# Side-chain substitutions in a minibinder against a DUF2383 protein

The target is a DUF2383 domain-containing protein from Reichenbachiella.

Target sequence: MKKLNIKIKQLISELKLAEILYRKTSIRVTDQPVKDQLATLADNKVKFMMSIVNQFDVKMEELMYEVSDTIRPDWEKLEIKMDHLLLQGWEKDILDNCIAREKNLLSAYKELSQDAIYDDFMTELFTSQLSETYDFINELEETKAIYLSIFSL

Starting minibinder sequence: MTAKEKKAERRAILRFLLDSFLQAAKDFKEYYKENGDGAEEAIKEFKKFAKQFLKDFLELEELFDELNKEDAAKE

Folding the sequences together gives this model.
């Protein structure tokens, strides 16, 4: 079992923020295909977090408490922004926020997958989650492209 | 075919469908600009088609994701 470091804690925090954002957005949007897409993405963030945490000798409750406390200020800002976007009915802007967050995660995975301090198993895990994050971005961009065709009419 | 090759082929199918839809949307907008007034019902029908396309496209993408996972697990 490995010791948790600051970069891994930061990644877990970013994954948790993404999961919360996608989950709350999924509950509040009315377009069922987009609702389902965001719920699936939120579930995938939970799976990503669990896969990483299982490699470290940590108490899950203690880590999740620390992560939740760390992200509270950022979550409060996101909740206010999300309420604005949903009240205005701007699904494109909601998708833009999700894409931007996935791109930030992509950058974090690129850095971690190239860092020599991680063994082959961890590097392979980060590379796999990097590949899935590319897929998530592509899927969200496709949804956005379809929405743009609708809104521009 | 390998799992990787099947995934690439499925991605190409999705891209072709998306590009075809986006071209149809572009052609519709150009027709509407050129033909002017009276297009409101045609716009409503196209929006209905576009929403159906979104639903079908995302369902197909989900199916391909499941098939890709199954193919990867066999290798």
């Amino acid at each position: 079992m490995k010791k948790l470091n600051i970069k891994i804690k930061q990644l877990i925090s970013e994954l948790k923020l993404a999961e919360i954002l996608y989950r709350k957005t999924s509950i509040r949007v009315t377009d069922q295909p987009v609702k389902d897409q965001l719920a699936t993405l939120a579930d995938n963030k939970v799976k990503f977090m669990m896969s990483i945490v299982n490699q470290f000798d940590v108490k899950m409750e203690e880590l999740m408490y620390e992560v939740s406390d760390t992200i509270r200020p950022d979550w409060e800002k996101l909740e206010i922004k999300m309420d604005h976007l949903l009240l205005q009915g701007w699904e494109k802007d909601i998708l833009d926020n999700c894409i931007a967050r996935e791109k930030n995660l992509l950058s974090a995975y690129k850095e971690l997958s190239q860092d020599a301090i991680y063994d082959d198993f961890m590097t392979e895990l980060f590379t796999s989650q990097l590949s899935e994050t590319y897929d998530f971005i592509n899927e969200l961009e496709e949804t956005k492209a379809i929405y743009l065709s609708i809104f521009s009419l | 075919m390998t799992a990787k090759e099947k995934k690439a082929e499925r991605r190409a199918i999705l891209r072709f469908l998306l590009d075809s839809f986006l071209q149809a949307a572009k052609d519709f907008k150009e027709y509407y600009k050129e033909n002017g007034d009276g297009a409101e019902e045609a716009i409503k029908e196209f929006k209905k088609f576009a929403k159906q396309f979104l639903k079908d496209f995302l369902e197909l993408e989900e199916l391909f994701d499941e098939l890709n996972k199954e193919d990867a697990a066999k290798e």

All structures and binding effects described here are computed predictions, and none is an experimental measurement.

(1) For the Asp65→Arg variant, predicted binding to the target improves. Position 65 lies on the binder's second helix, where aspartate puts a negative charge close to the target's Glu139. Arginine forms a salt bridge with that same glutamate, so the gain probably comes from turning a repulsion into an attraction. This candidate becomes the parent sequence, the best design so far and the one on which the next substitution is made.

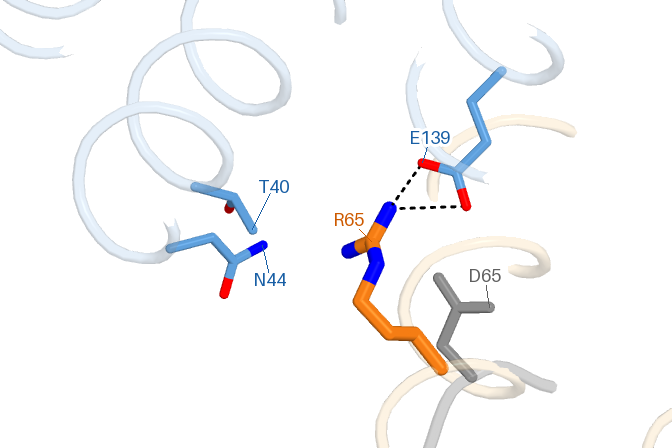
Asp65→Arg is shown with target residues Thr40, Asn44 and Glu139, with the old side chain in gray, the new one in orange and the target's residues in blue. Only one of the repeated predictions is pictured each time, with dashes for its possible hydrogen bonds; only those that persist from model to model count as bonds in the text.

(2) It would seem that Ala25→Gln leaves predicted affinity for the target lower. On the binder's first helix, Ala25 only grazes the target's Ser149, whereas glutamine rests against that serine and hydrogen-bonds to Ser152. These added contacts do not explain the loss, and they show that a new hydrogen bond need not be a net gain. Alanine stays.

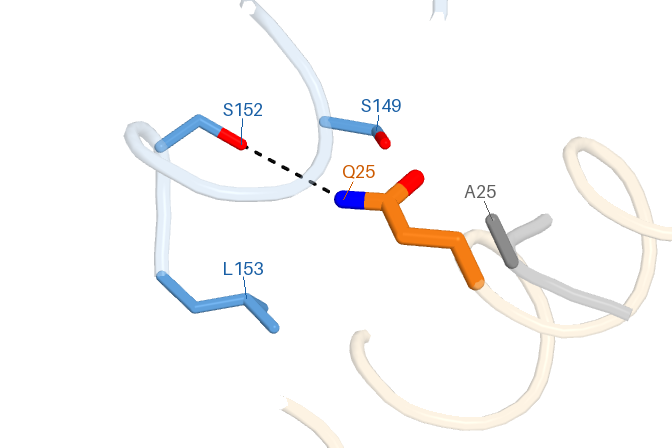
Ala25→Gln is shown with the target's Ser149, Ser152 and Leu153.

(3) Set against the parent sequence, Glu61→Gln is predicted to bind far better. Glu61, on the second helix, lies against the target's Glu139 and close to Glu142, crowding like charges together. Glutamine has nearly the same shape, but its amide is neutral and can donate hydrogen bonds. It keeps the contact with Glu139 and hydrogen-bonds to that residue's backbone, as well as to the target's Gln37 and Glu142. Elsewhere, binder Leu58 gains target Thr143 and binder Lys69 pairs with target Glu132, while binder Leu54 leaves target Tyr147. Exchanging repulsion for hydrogen bonds is the likely main benefit, and Gln61 is carried forward with Arg65.

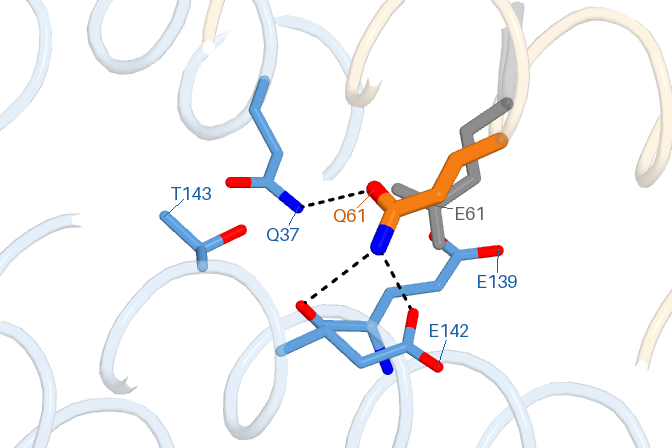
Glu61→Gln is shown with the target's Gln37, Glu139, Glu142 and Thr143.

(4) For the Leu58→Phe variant, modelled binding deteriorates sharply. Leucine on the second helix nestles among the target's Pro33, Val34, Gln37 and Thr143, and of these phenylalanine retains only Gln37. The binder's Gln61 also loses its hydrogen bonds to Gln37 and the Glu139 backbone. The larger, rigid ring apparently fits this site poorly and disturbs its neighbours, so Leu58 is retained.

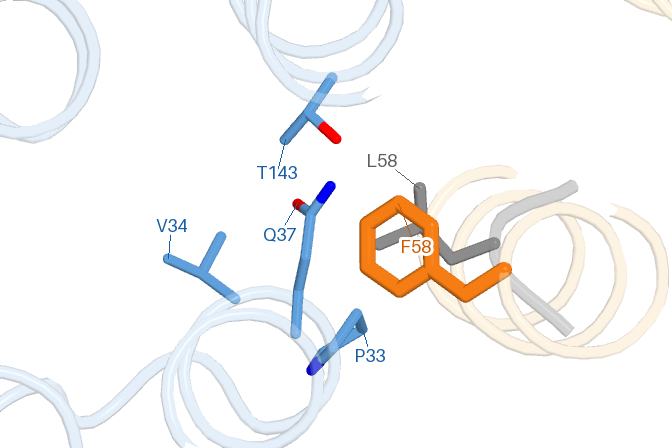
Leu58→Phe is shown with the target's Pro33, Val34, Gln37 and Thr143.

(5) Lys47→Ala appears to leave computed affinity lower. Lys47, on the second helix, leans on the target's Leu153, a reminder that lysine has a long hydrocarbon stem as well as a charge. Alanine makes no lasting contact with the target. The lost packing is a plausible cause, although other contacts also shift, with binder Leu22 leaving target Ala145 and binder Leu54 regaining target Tyr147. The parent sequence is unchanged.

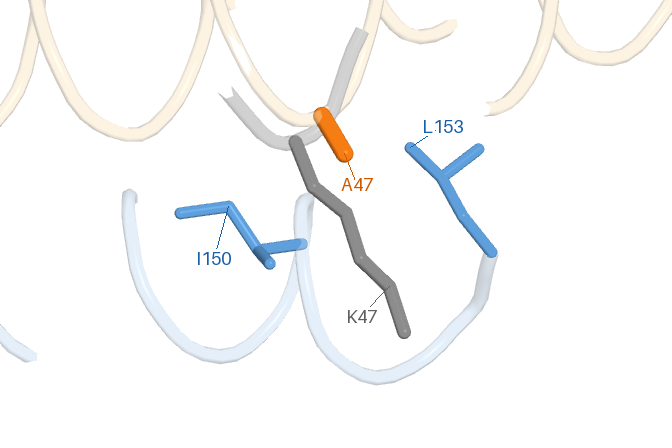
Lys47→Ala is shown with the target's Ile150 and Leu153.

(6) Compared with the parent sequence, Phe57→Arg is predicted to be far worse. From the second helix, Phe57 lies across the target's Glu142 and Ile146. Arginine forms a salt bridge with Glu142 but gives up Ile146, and packing is rearranged elsewhere along the interface. A complementary charge seems a poor exchange for a ring that covers a hydrophobic side chain, and the substitution is dropped.

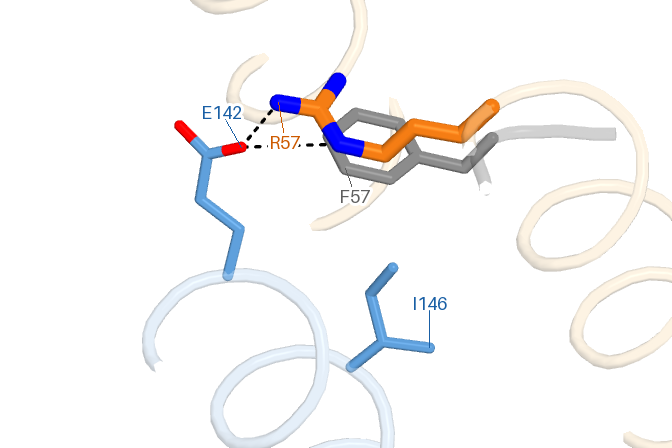
Phe57→Arg is shown with the target's Glu142 and Ile146.

(7) With Arg65→Ile, binding to the target is expected to deteriorate greatly. In the parent sequence, Arg65 both pairs with the target's Glu139 and rests against its Phe136. Isoleucine touches Glu139 without offering it a counter-charge and no longer contacts Phe136. The hydrogen bond from binder Gln61 to the Glu139 backbone disappears too. The position seems to call for length and positive charge, and Arg65 stays.

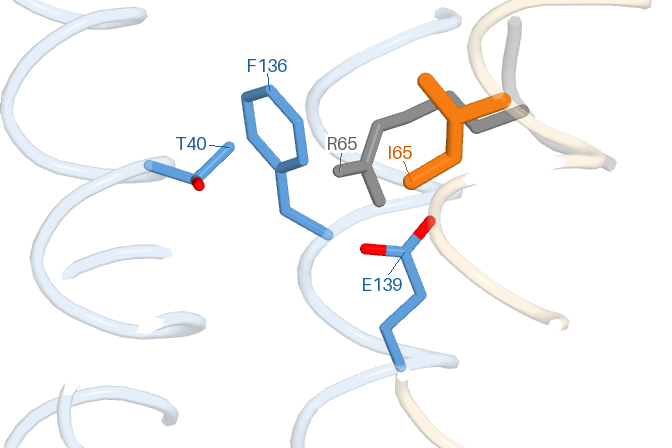
Arg65→Ile is shown with the target's Thr40, Phe136 and Glu139.

(8) It would seem that Phe57→Met lowers modelled affinity. Methionine stays against the target's Glu142 but loses Ile146. Among other shifts, binder Leu58 parts from target Thr143 and binder Gln61 from target Gln37. A flexible nonpolar chain probably replaces the flat ring only in part, though at less cost than arginine. The parent sequence keeps phenylalanine.

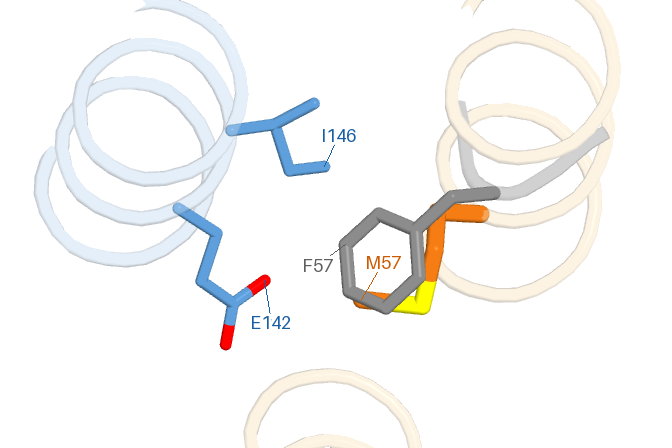
Phe57→Met is shown with the target's Glu142 and Ile146.

(9) Relative to the parent sequence, Phe57→Tyr comes out far worse in predicted binding. Tyrosine preserves the contacts with the target's Glu142 and Ile146 and adds a hydrogen bond to Glu142, so its own contacts do not account for the result. Nearby, however, binder Leu58 loses target Thr143, and binder Gln61 loses its bond to the backbone of target Glu139. One possible reading is that making room for the hydroxyl strains the surrounding interface. The candidate is set aside.

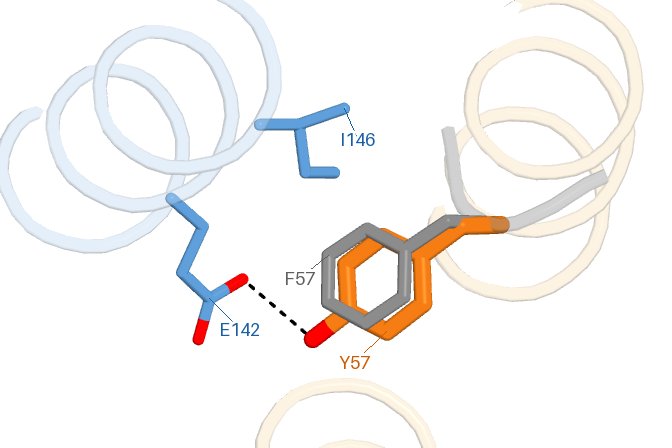
Phe57→Tyr is shown with the target's Glu142 and Ile146.

(10) For the Lys7→Leu variant, predicted binding deteriorates. Lys7, early in the first helix, forms a salt bridge with the target's Asp135, while leucine finds no stable partner. The binder's Arg11 takes up a salt bridge with Asp135 instead, but this apparently does not make up the loss. Lys7 is kept.

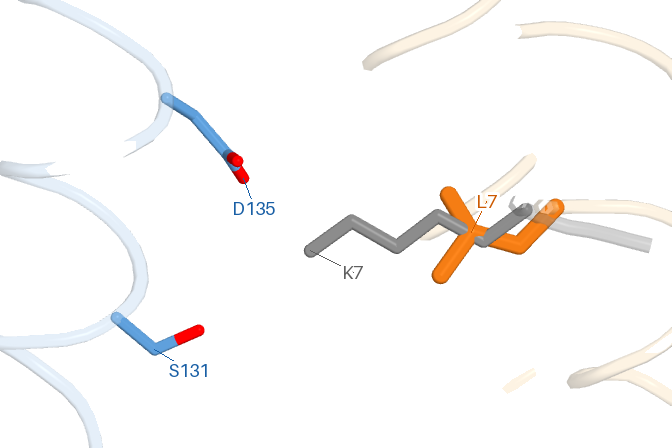
Lys7→Leu is shown with the target's Ser131 and Asp135.

(11) Gln61→His seems to leave expected affinity lower. Histidine still lies against the target's Glu139 and hydrogen-bonds to Glu142, but it lacks glutamine's bonds to Gln37 and the Glu139 backbone. Its ring presumably cannot place polar atoms where the flexible amide does. Gln61 remains in the parent sequence.

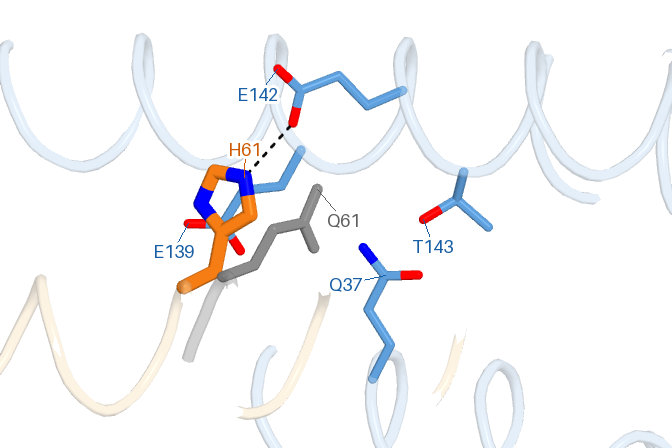
Gln61→His is shown with the target's Gln37, Glu139, Glu142 and Thr143.

(12) Against the parent sequence, Gln61→Tyr is computed to bind far worse. Tyrosine keeps contact with the target's Glu139, but trades all of glutamine's hydrogen bonding for a bond to the backbone of target Asp135. Other contacts rearrange, notably with binder Phe57 coming away from target Ile146. The side chain is probably too bulky for this site, and it is not carried forward.

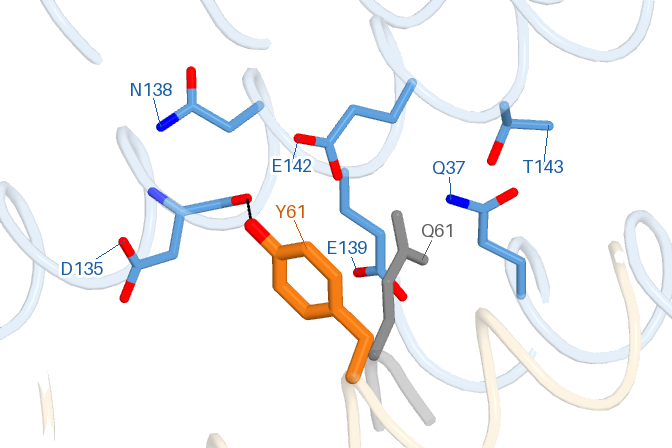
Gln61→Tyr is shown with the target's Gln37, Asp135, Asn138, Glu139, Glu142 and Thr143.

(13) For the Ala50→Met variant, modelled binding improves. Alanine on the second helix reaches only the target's Ile150. Methionine keeps that contact and extends to Ser149 and Leu153, with no contacts lost elsewhere. A long, adaptable nonpolar chain likely fills space that alanine leaves open beside this largely hydrophobic patch. Met50 joins Gln61 and Arg65 in the parent sequence.

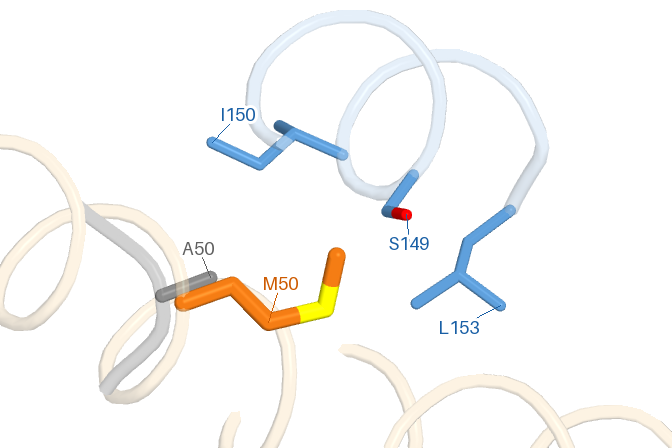
Ala50→Met is shown with the target's Ser149, Ile150 and Leu153.

(14) It would seem that Arg65→Lys leaves predicted affinity lower. Lysine preserves the salt bridge with the target's Glu139 but loses the contact with Phe136, and binder Leu58 slips away from target Val34. Charge therefore appears to be only part of arginine's contribution, with its longer reach and flat guanidinium group also suiting an aromatic neighbour. Arginine is retained.

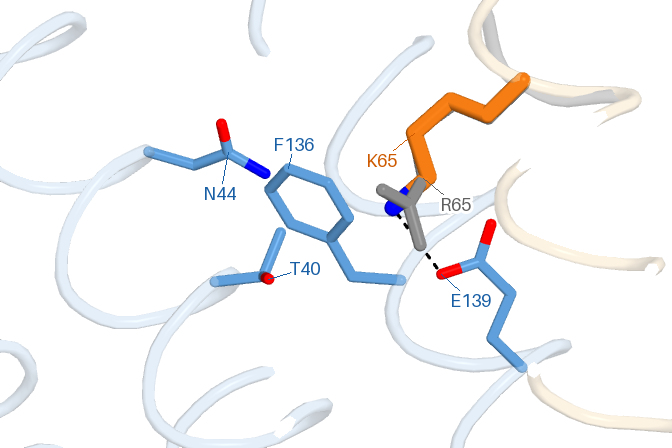
Arg65→Lys is shown with the target's Thr40, Asn44, Phe136 and Glu139.

(15) Beside the parent sequence, Phe46→Leu is about equivalent in predicted binding. Either side chain on the second helix meets the target's Leu153, although the binder's Phe28 loses its own contact with Leu153 in the variant. An aliphatic side chain seems to serve about as well as an aromatic one here. With no clear gain, Phe46 stays.

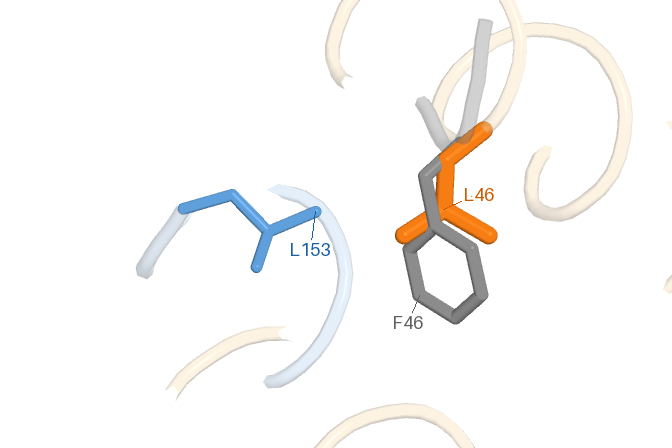
Phe46→Leu is shown with the target's Leu153.

(16) For the Phe57→Leu variant, predicted binding deteriorates severely. Phenylalanine covers the target's Glu142 and Ile146, but with leucine the binder cannot be placed on the target reliably, so there are no new contacts to interpret. Taken with arginine, methionine and tyrosine, the result suggests that this site depends on the particular shape of an unsubstituted phenyl ring. The substitution is dropped.

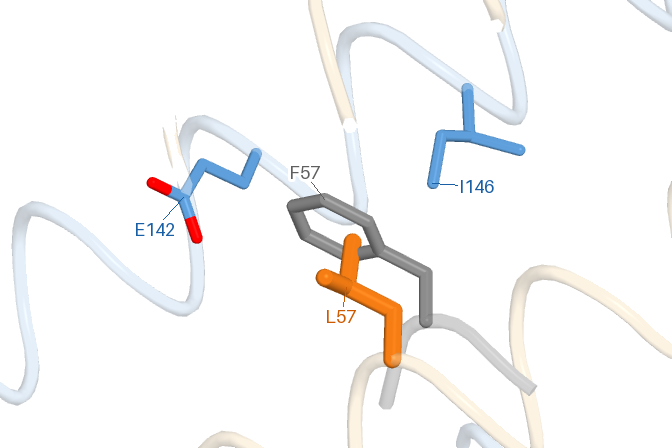
Phe57→Leu is shown with the target's Glu142 and Ile146.

(17) Tyr32→Trp appears to leave computed affinity about where it was. Neither side chain at this first-helix position holds a persistent contact with the target, which is probably why the exchange matters so little. The parent sequence keeps Tyr32.

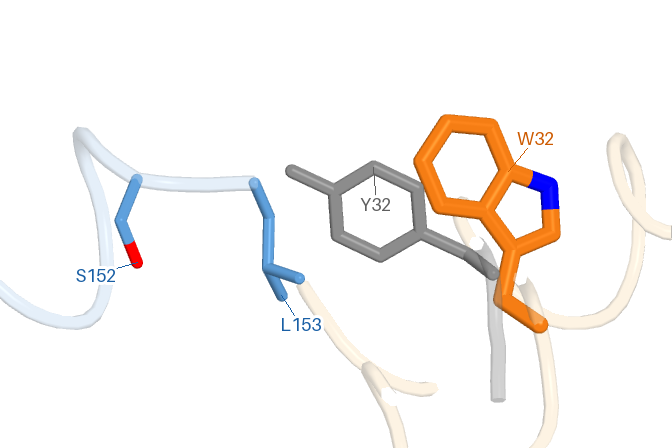
Tyr32→Trp is shown with the target's Ser152 and Leu153.

The best design overall is candidate 13, which carries Ala50→Met/Glu61→Gln/Asp65→Arg. It is predicted to bind far better than the starting minibinder, and its interface is modelled with confidence.

Final sequence: MTAKEKKAERRAILRFLLDSFLQAAKDFKEYYKENGDGAEEAIKEFKKFMKQFLKDFLELQELFRELNKEDAAKE

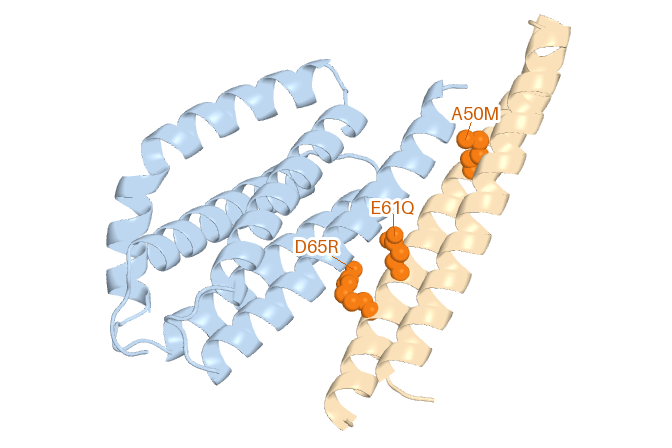
The whole final complex is shown with the target in pale blue, the binder in pale orange and the side chains of Ala50→Met/Glu61→Gln/Asp65→Arg as orange spheres.

Opposite the target's acidic stretch of Asp135, Glu139 and Glu142, the predictions favor positive charges and hydrogen-bond donors in specific places. Binder position 7 does better with lysine than with leucine. Position 65 prefers arginine, which joins a salt bridge to contact with the target's Phe136, and position 61 prefers glutamine, whose neutral amide links the target's Gln37, Glu139 and Glu142.

Along the target's more hydrophobic surfaces, the predictions favor a close fit of shape. This means binder Phe57 over target Ile146 and the adjacent Glu142, binder Leu58 beside target Pro33 and Val34, and binder Met50 across target Ser149, Ile150 and Leu153. The target's Leu153 is also served by a long side chain such as lysine at binder position 47, and by either phenylalanine or leucine at 46. In the binder, the predictions argue against acidic residues at 61 and 65, rings at 58 and 61, enlarging Ala25 to glutamine, and trimming Lys47 to alanine. They also disfavor every tested replacement for Phe57, even those that add a salt bridge or hydrogen bond.